# Redesigning a nanobody against a MoaD/ThiS family protein

The nanobody covers a mixed surface on its target, a MoaD/ThiS family protein from a Candidatus Bathyarchaeota archaeon: a short strand, the loops around it and nearby stretches of helix.

Target sequence: MDKYCKHFIVVKFMAILRRTALRPIILFDINEIKLKDLIKIIVLMSNQEFNKRFVFNNLLSSDILVFINGVEIGVLNGLDTILKQGDEVIFLPVVHGGGRSYLIPL

Starting nanobody: QVQLVESGGGLVQAGDSLRLACAASGINLRGFDVGWFRQAPGKEREYIARITLIGGTTYYADSVKGRYTISRDNAKNTAYLQMNSLKPEDTANYYCAADVIVSTREGTREYDYWGQGTQVTVSS

Predicted structure:
Amino acid sequence: MDKYCKHFIVVKFMAILRRTALRPIILFDINEIKLKDLIKIIVLMSNQEFNKRFVFNNLLSSDILVFINGVEIGVLNGLDTILKQGDEVIFLPVVHGGGRSYLIPL
Amino acid sequence: QVQLVESGGGLVQAGDSLRLACAASGINLRGFDVGWFRQAPGKEREYIARITLIGGTTYYADSVKGRYTISRDNAKNTAYLQMNSLKPEDTANYYCAADVIVSTREGTREYDYWGQGTQVTVSS
Repeated sequence: MDKYCKHFIVVKFMAILRRTALRPIILFDINEIKLKDLIKIIVLMSNQEFNKRFVFNNLLSSDILVFINGVEIGVLNGLDTILKQGDEVIFLPVVHGGGRSYLIPL
Repeated sequence: QVQLVESGGGLVQAGDSLRLACAASGINLRGFDVGWFRQAPGKEREYIARITLIGGTTYYADSVKGRYTISRDNAKNTAYLQMNSLKPEDTANYYCAADVIVSTREGTREYDYWGQGTQVTVSS
């Protein structure tokens, strides 16, 4: 029997999102879900300050990058991408005017 | 400083109803799955009920199914356990708990935040 290293969909928030999130990391025990439906759950559980940055018109703000297992969703199925147990999802807001090198972990 | 505080326990007669409340501070319960547990003297803690964030799905242990109802009021940051048709074997200390893991299914894993409990005693 293989040991599972990850049994959850793991969501991480970066930069400004991390500061306003109820939790910097969320573990979801969900077998399978579309990214857009997971985003709706995140909105439901989050405070107003977080959601002002996170969503616009009930859709993810266009200036937030999303990586699934290190792959940006534009190369996948966008917001319709299917997440499964063991997937890691990173939400990274883009800082306009500061350029792309603003990403702190670099 | 996360606190879960149960209330509404007491002494009741068999057949009575009782509503327990679990008031949270330091967290917003809307971001958590919530569970209720009980422990009778000399017994292991028993899972009773769970309400999930996703879909508000409710789950119940067989021992209480049909008699107990779990609910939550996110505006009051409070979860509830409505207990009907109480029996002497329902006598226990009742605990609420919050799970940082958000699930679509009934989980039996250890919860991260626990209340200190409220005593329910059901006389015959």

Residues are numbered sequentially along each chain, without an antibody numbering scheme, and belong to the nanobody unless marked as the target's. CDR1, CDR2 and CDR3 are its binding loops. Every structure and effect here comes from comparing computer predictions, and none is measured. Each mutant is built on and compared with the parent sequence, the best design up to that point.

## Mutant 1

Asn28Tyr changes a CDR1 residue that grazes target Leu22, and Ile54Asp a CDR2 residue resting on target Ile30 and Ile41. The mutant ranks lower, has no reliably modelled pose and is dropped. Burying a carboxylate between isoleucines is probably costly, though the tyrosine may contribute.

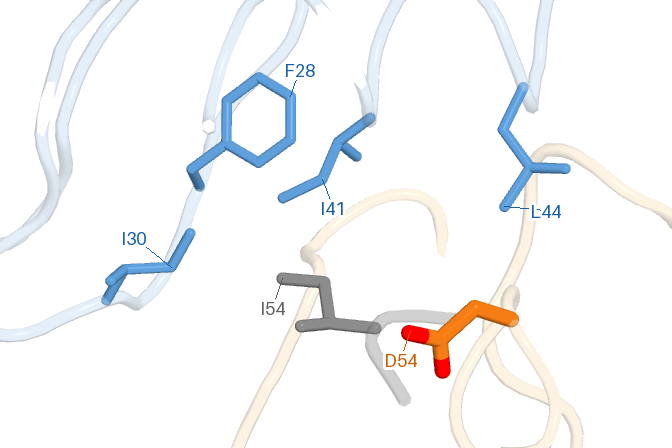
Ile54Asp overlaid on the parent pose near target Ile30 and Ile41, with the old side chain gray, the new one orange and target residues blue. Throughout, dashed lines are the polar contacts of just the one model drawn; the text goes by what most predictions agree on, which may be fewer bonds.

## Mutant 2

Leu53Val shortens a CDR2 side chain lying against target Met45, while Glu110Gly removes a CDR3 side chain with no steady contact. The pair is predicted to be harmless but no help, so the parent sequence stays. Val53 only brushes the methionine and Thr104 leaves target Ile30, suggesting that neither contact needs to be tight here.

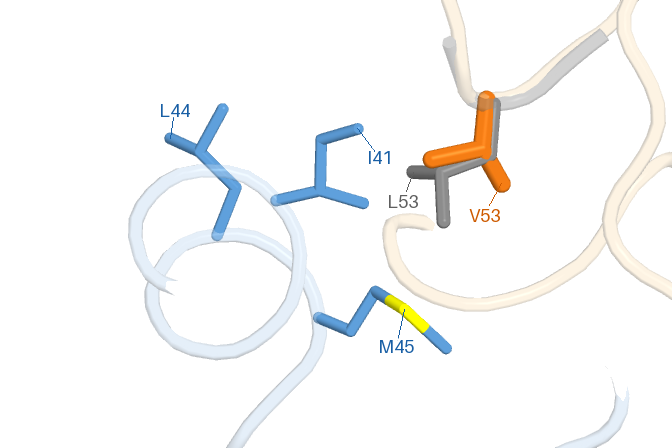
Leu53Val beside target Ile41, Leu44 and Met45.

## Mutant 3

Gly31Ala in CDR1 and Val100Ile in CDR3 enlarge residues whose backbones hydrogen-bond to target Arg23. The ranking is essentially unchanged, and neither is kept. Both bonds survive, Ala31 packs against that arginine and Ile100 reaches target Tyr4. Thr104 again leaves target Ile30, so gains and losses may cancel.

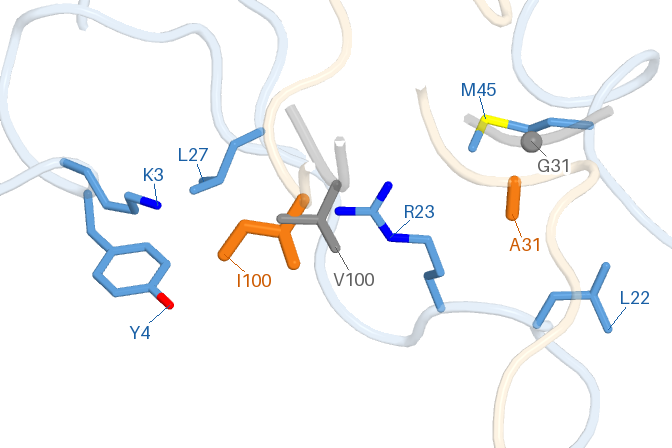
Val100Ile and Gly31Ala near target Tyr4 and Arg23.

## Mutant 4

Val102Met, Thr104His and Arg109Lys all fall in CDR3. Val102 pairs its backbone with target Leu27 and Asp29 and leans on target Phe28. Thr104 pairs with target Asp29 and touches target Ile30, while Arg109 has no regular partner.

This mutant is expected to be a weaker binder and is discarded. Its placement is uncertain. Valine and threonine, branched at the beta carbon, favor extended backbones, so replacing both may loosen the pairing.

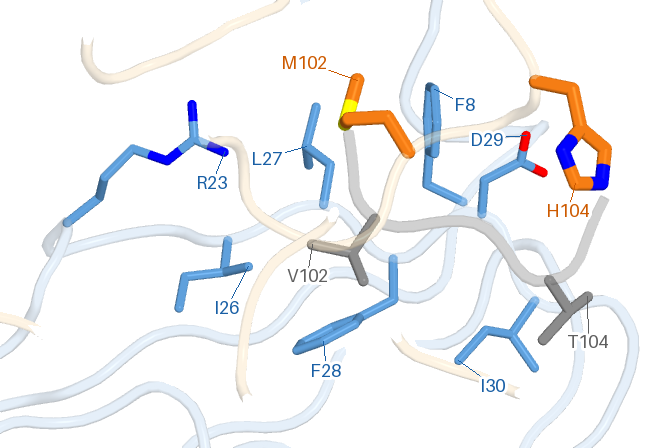
Val102Met and Thr104His along target Leu27, Phe28, Asp29 and Ile30.

## Mutant 5

Val102Thr adds a hydroxyl to the side chain resting on target Phe28, and Arg105Asn replaces the CDR3 arginine that forms a salt bridge with target Asp29. The combination is predicted to be harmful and is not kept. No dependable complex emerges. Lost nonpolar packing or lost charge pairing could each be responsible.

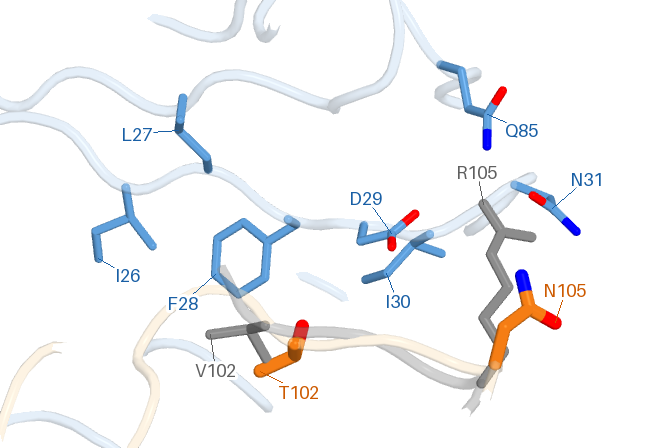
Val102Thr and Arg105Asn near target Phe28 and Asp29.

## Mutant 6

Thr57Lys in CDR2 and Arg109Glu in CDR3 alter the charge of residues that touch nothing consistently on the target. The mutant ranks lower, leaving the parent sequence in place. Its docking is unresolved, and the old contacts do not explain why.

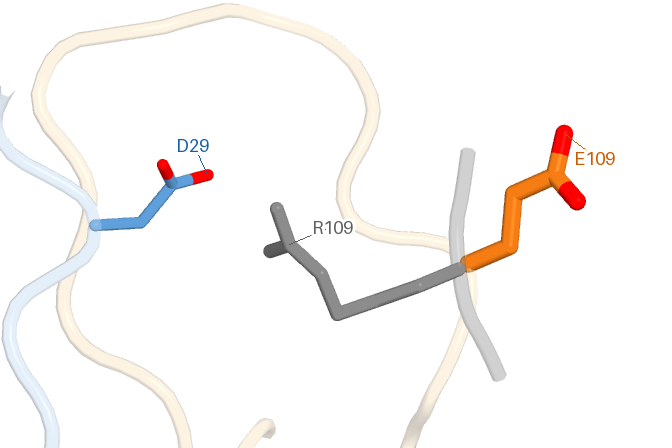
Arg109Glu with target Asp29.

## Mutant 7

Ile101Val trims a CDR3 side chain packed against target Phe8, Leu27 and Asp29. Thr104Asp replaces the residue that pairs backbones with target Asp29 and touches target Ile30. Expected to be a much stronger binder, this mutant becomes the parent sequence.

Val101 keeps the old contacts and adds target Lys3, which also forms a salt bridge with Asp99. Asp104 retains its packing but loses the backbone bond. Arg105 grips target Asp29 more closely as Ser103 loosens its hold. The loop may be seating better, though neither mutation can be credited alone.

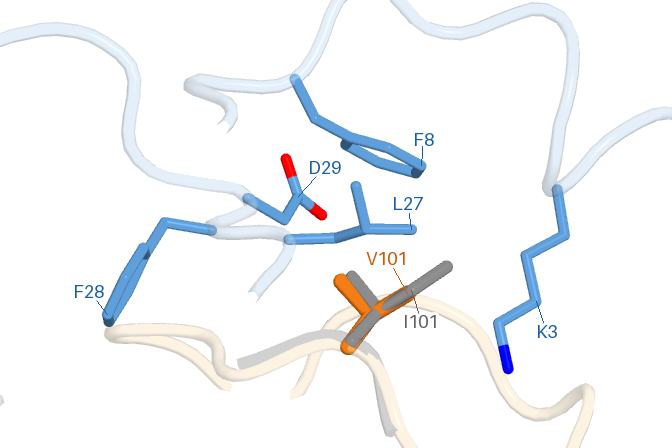
Ile101Val among target Lys3, Phe8, Leu27 and Asp29.

## Mutant 8

Leu53Gly removes the side chain against target Met45, and Val101Met lengthens the one among target Lys3, Phe8, Leu27 and Asp29. The mutant ranks far lower and is dropped, with no trustworthy pose. Glycine may leave a gap, while methionine may crowd a site that accommodates valine.

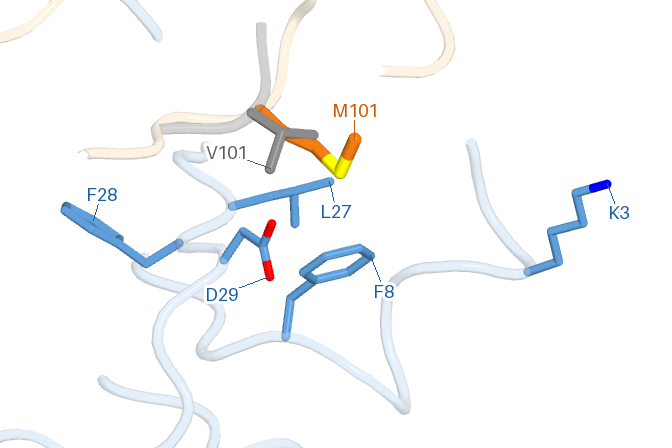
Val101Met near target Lys3, Phe8 and Leu27.

## Mutant 9

In CDR3, Asp99Asn neutralizes the salt-bridge partner of target Lys3, and Ser103His enlarges a residue hydrogen-bonded to the backbone of target Asp29. These mutations are predicted to be very harmful and are left behind. The binding mode becomes unclear, perhaps through the missing charge or a ring too bulky for the serine's place.

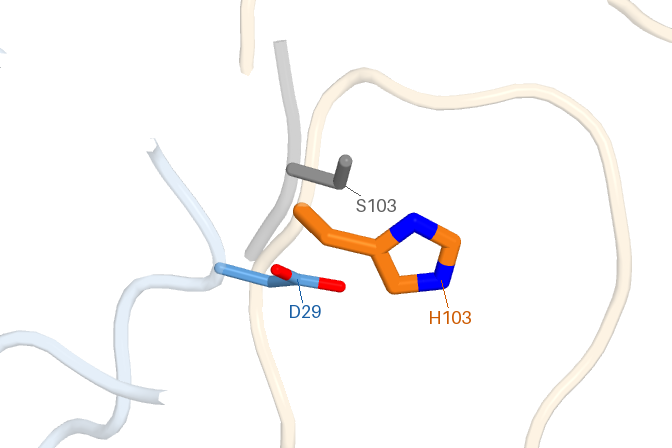
Ser103His beside target Asp29.

## Mutant 10

Arg30Gln changes a CDR1 residue hydrogen-bonded to the backbone of target Ser46. Val101Thr makes the side chain among target Lys3, Phe8, Leu27 and Asp29 more polar. The result ranks lower and is set aside.

Gln30 bonds to the backbone of target Leu44 instead, and Thr101 keeps only target Phe8. Threonine has valine's shape, so the shrinking contact suggests that this site prefers a nonpolar group.

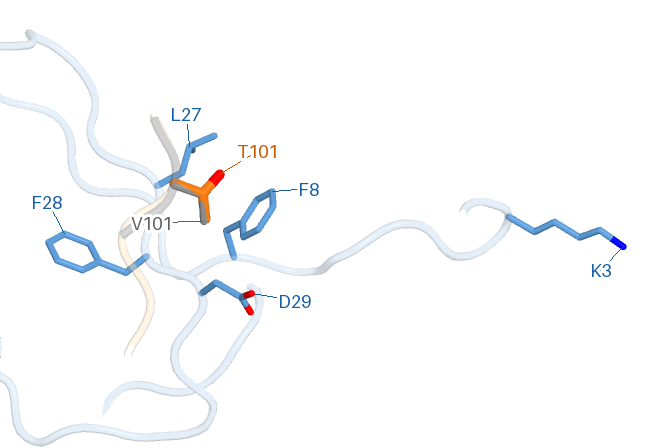
Val101Thr near target Phe8, Leu27 and Asp29.

## Mutant 11

Leu53Val and Glu110Gly return, joined by Val100Thr. Leu53 lies against target Met45, and Val100 skims target Lys3, Tyr4, Arg23 and Leu27. Glu110 now packs against and hydrogen-bonds with target Lys3, but sits near the like-charged target Asp2. The trio is predicted to be helpful and enters the parent sequence.

Thr100 makes a backbone hydrogen bond to target Arg23, Val53 brushes target Leu44 and Met45, and Gly110 has no steady contact. Asp104 gains backbone pairing with target Asp29, although Asp99 and Asp112 lose their salt bridges to target Lys3. Better backbone bonding and relieved repulsion may outweigh that loss. Mutant 2 had a different background, so it does not isolate the threonine's effect.

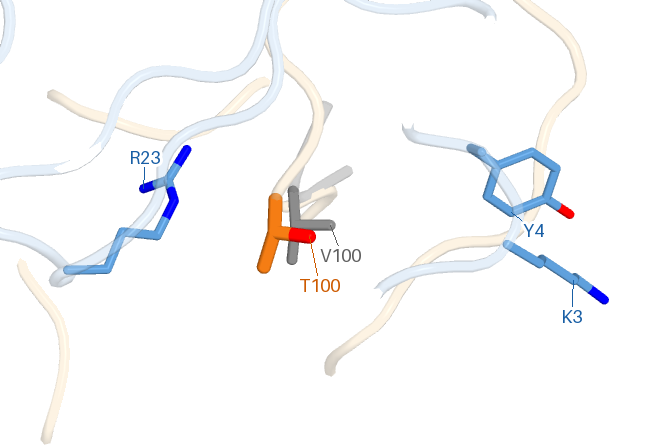
Val100Thr near target Lys3, Tyr4 and Arg23.

## Mutant 12

Phe32His changes a CDR1 ring lying against target Leu22 and Arg23. It comes with Val101Thr, where valine contacts target Phe8, Leu27 and Asp29. A much weaker binder is expected, and neither mutation is kept.

His32 trades packing for a hydrogen bond to target Arg23, Thr101 loses target Leu27, and Asp104 loses its backbone bond. The added polarity seems a poor exchange for nonpolar contact.

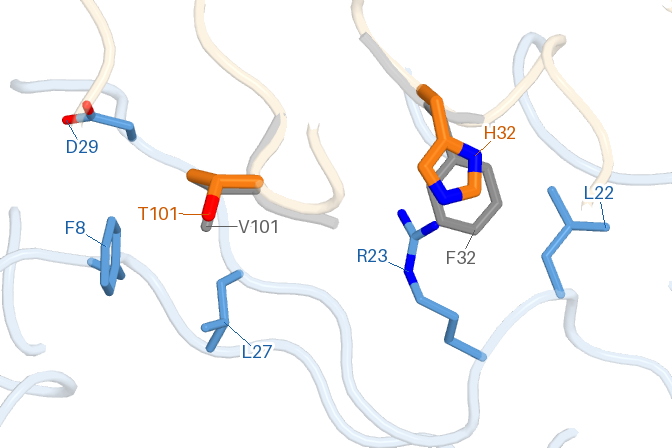
Val101Thr and Phe32His near target Phe8, Leu22, Arg23 and Leu27.

## Mutant 13

Val101Ile and Asp104Thr restore two starting residues, alongside Arg109Gly. Val101 packs against target Phe8, Leu27 and Asp29. Asp104 pairs with that aspartate and touches target Ile30, while Arg109 just grazes the aspartate. The mutant ranks far lower and is discarded.

Ile101 holds only target Phe8, Thr104 hardly reaches target Asp29, and Gly109 has no partner. Together with mutant 7, this supports Val101 and Asp104 as a pair that seats the loop.

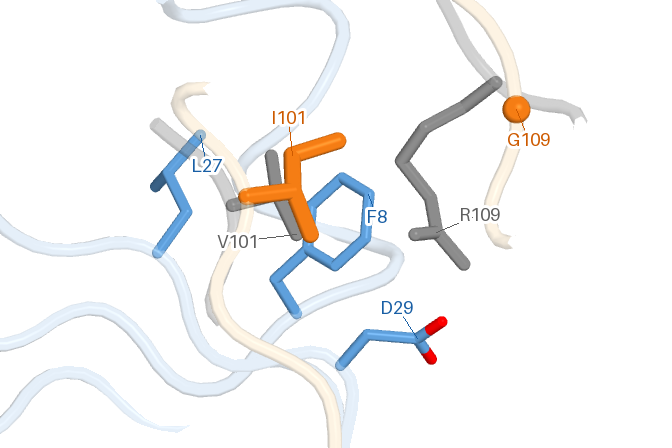
Val101Ile and Arg109Gly with target Phe8, Leu27 and Asp29.

## Mutant 14

Arg30Gln alters a residue now resting on target Met45, and Asp104Glu lengthens the one that pairs with target Asp29 and touches target Ile30. The prediction is that they are harmful, so the parent sequence stands.

Gln30 keeps its packing and bonds to the backbone of target Ser46. Glu104 still touches target Ile30, but both it and Arg105 lose hydrogen bonds to the backbone of target Asp29. Those losses may matter more than Ser103's renewed contact with that aspartate.

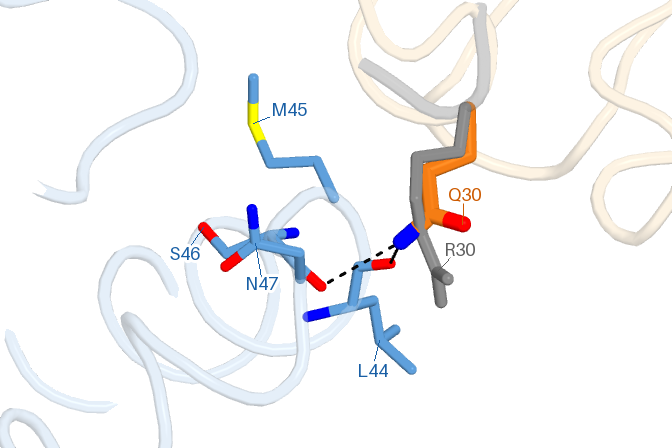
Arg30Gln beside target Leu44, Met45 and Ser46.

## Mutant 15

Gly31Pro stiffens CDR1 where its backbone bonds to target Arg23, and Arg109Gly removes the side chain grazing target Asp29. This mutant ranks higher and takes over as the parent sequence.

Pro31 keeps the bond and packs against target Leu22, Arg23 and Met45, while Gly109 makes no steady contact. The ring's added surface and rigidity plausibly help, though proline is not tested alone. Arg109Gly was evidently not enough to rescue mutant 13.

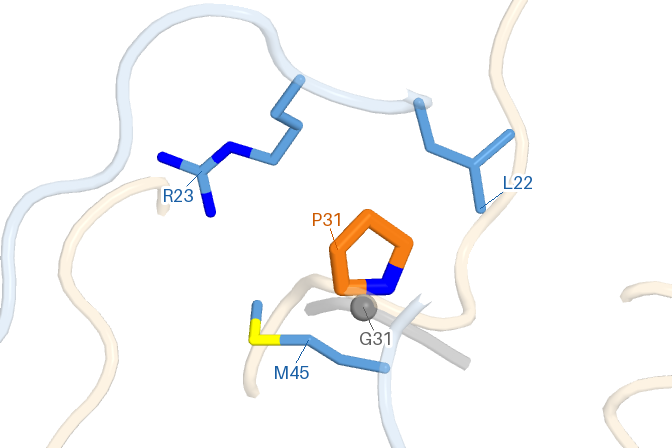
Gly31Pro against target Leu22, Arg23 and Met45.

## Mutant 16

Ile54Trp enlarges the side chain on target Ile30 and Ile41, and Thr100Asp adds charge where the backbone bonds to target Arg23. Arg105Met removes the arginine that packs against, hydrogen-bonds to and forms a salt bridge with target Asp29.

The set is predicted to be very harmful and is dropped. Without a credible pose, crowding by tryptophan and the missing salt bridge are only possible causes.

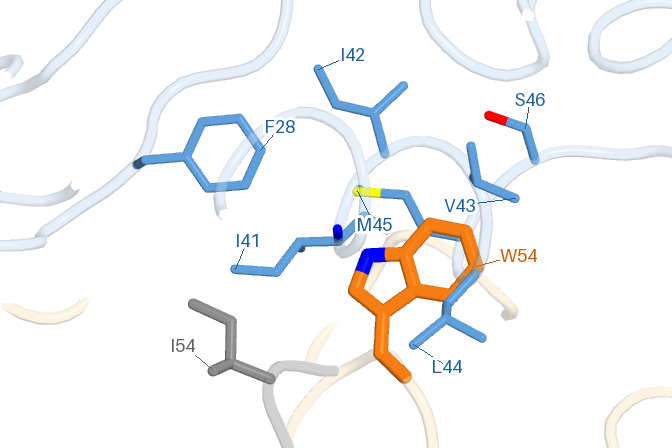
Ile54Trp overlaid on the parent pose near target Phe28, Ile41 and Met45.

## Mutant 17

Pro31Gly removes the ring against target Leu22, Arg23 and Met45. Val101Thr alters the contact with target Phe8, Leu27 and Asp29, and Gly110Glu restores a side chain where nothing touches steadily. Expected to be a weaker binder, the mutant is not kept.

The nanobody shifts, and CDR1 slides away from target Leu22 toward target Leu44 and Met45. Thr101 retains only target Leu27, and Glu110 finds no partner. Two anchoring points have probably loosened together.

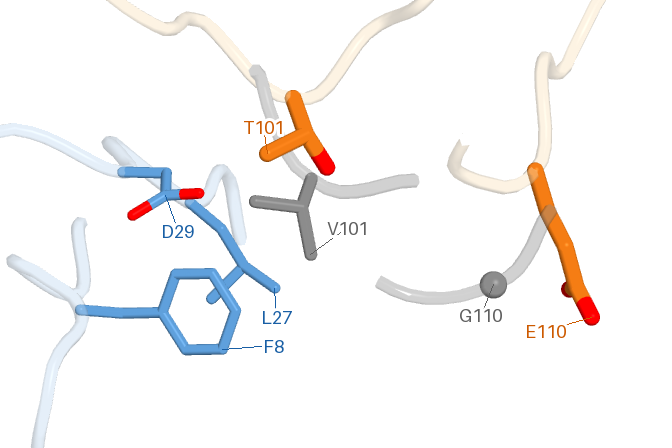
Val101Thr and Gly110Glu with target Phe8, Leu27 and Asp29.

## Mutant 18

Asn28Ser shortens a residue now packed against target Leu22, and Arg105Tyr replaces the salt-bridge partner of target Asp29. The mutant ranks far lower, cannot be placed with confidence and is discarded. Every replacement of Arg105 has fared poorly, which suggests that its charge matters, although each came with other mutations.

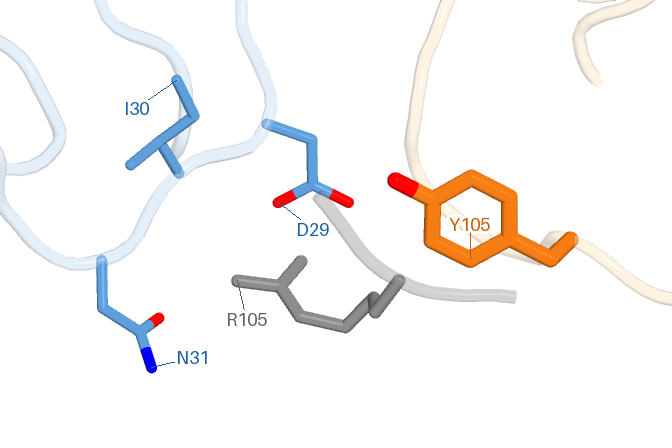
Arg105Tyr overlaid on the parent pose near target Asp29, Ile30 and Asn31.

## Mutant 19

Phe32Met replaces the ring against target Arg23, and Thr52Leu changes a CDR2 residue with no regular target contact. The pair is predicted to be helpful and is carried forward.

Met32 only skims the arginine, and Leu52 has no steady contact. Pro31 and Thr100 lose their backbone bonds to target Arg23, while Thr100 packs against it and Asp112 hydrogen-bonds to target Tyr4. These exchanges do not clearly explain the gain.

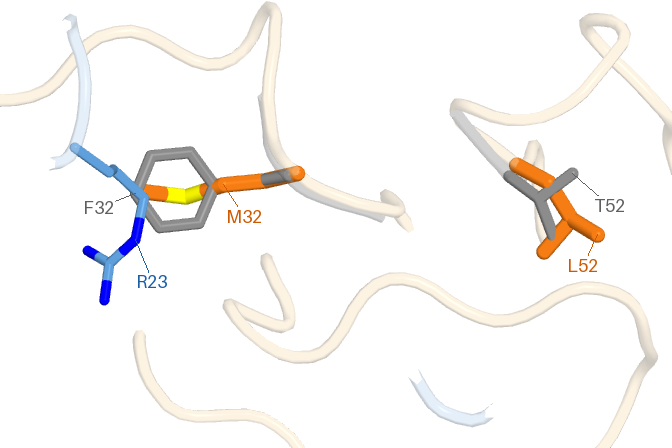
Phe32Met and Thr52Leu with target Arg23.

## What the predictions favor

Mutant 19 is the best design overall, ranking far higher than the start with a confidently modelled interface. It carries Gly31Pro, Phe32Met, Thr52Leu, Leu53Val, Val100Thr, Ile101Val, Thr104Asp, Arg109Gly and Glu110Gly.

Final nanobody: QVQLVESGGGLVQAGDSLRLACAASGINLRPMDVGWFRQAPGKEREYIARILVIGGTTYYADSVKGRYTISRDNAKNTAYLQMNSLKPEDTANYYCAADTVVSDREGTGGYDYWGQGTQVTVSS

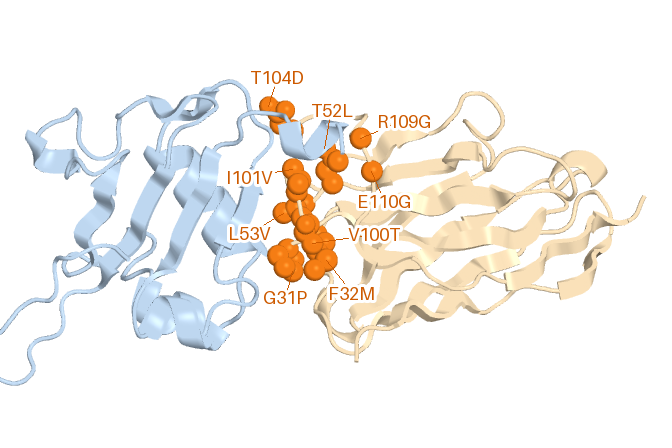
The final complex, with the target pale blue, the nanobody pale orange and side chains that differ from the start as orange spheres.

The predictions favor a CDR3 that lies along the target's strand, with the backbone of Val102 paired to target Leu27 and Asp29, and that of Asp104 to target Asp29. Position 101 suits a compact, nonpolar valine against target Phe8 and Leu27, and position 104 a short aspartate. Complementary charges flank this core: Arg105 meets target Asp29, while Asp99 and Asp112 meet target Lys3.

The other loops supply mostly nonpolar packing, with Pro31 on target Leu22 and Arg23, Val53 on target Met45, and Ile54 on target Ile30 and Ile41. Arg30, which also reaches target Met45, appears preferable to glutamine.

Because the mutations come in groups, the cautions are inferences. The predictions argue against polar or longer side chains at 101, charge or bulk at 54, replacing Val102, enlarging positions 103 and 104, and removing the positive charge at 105.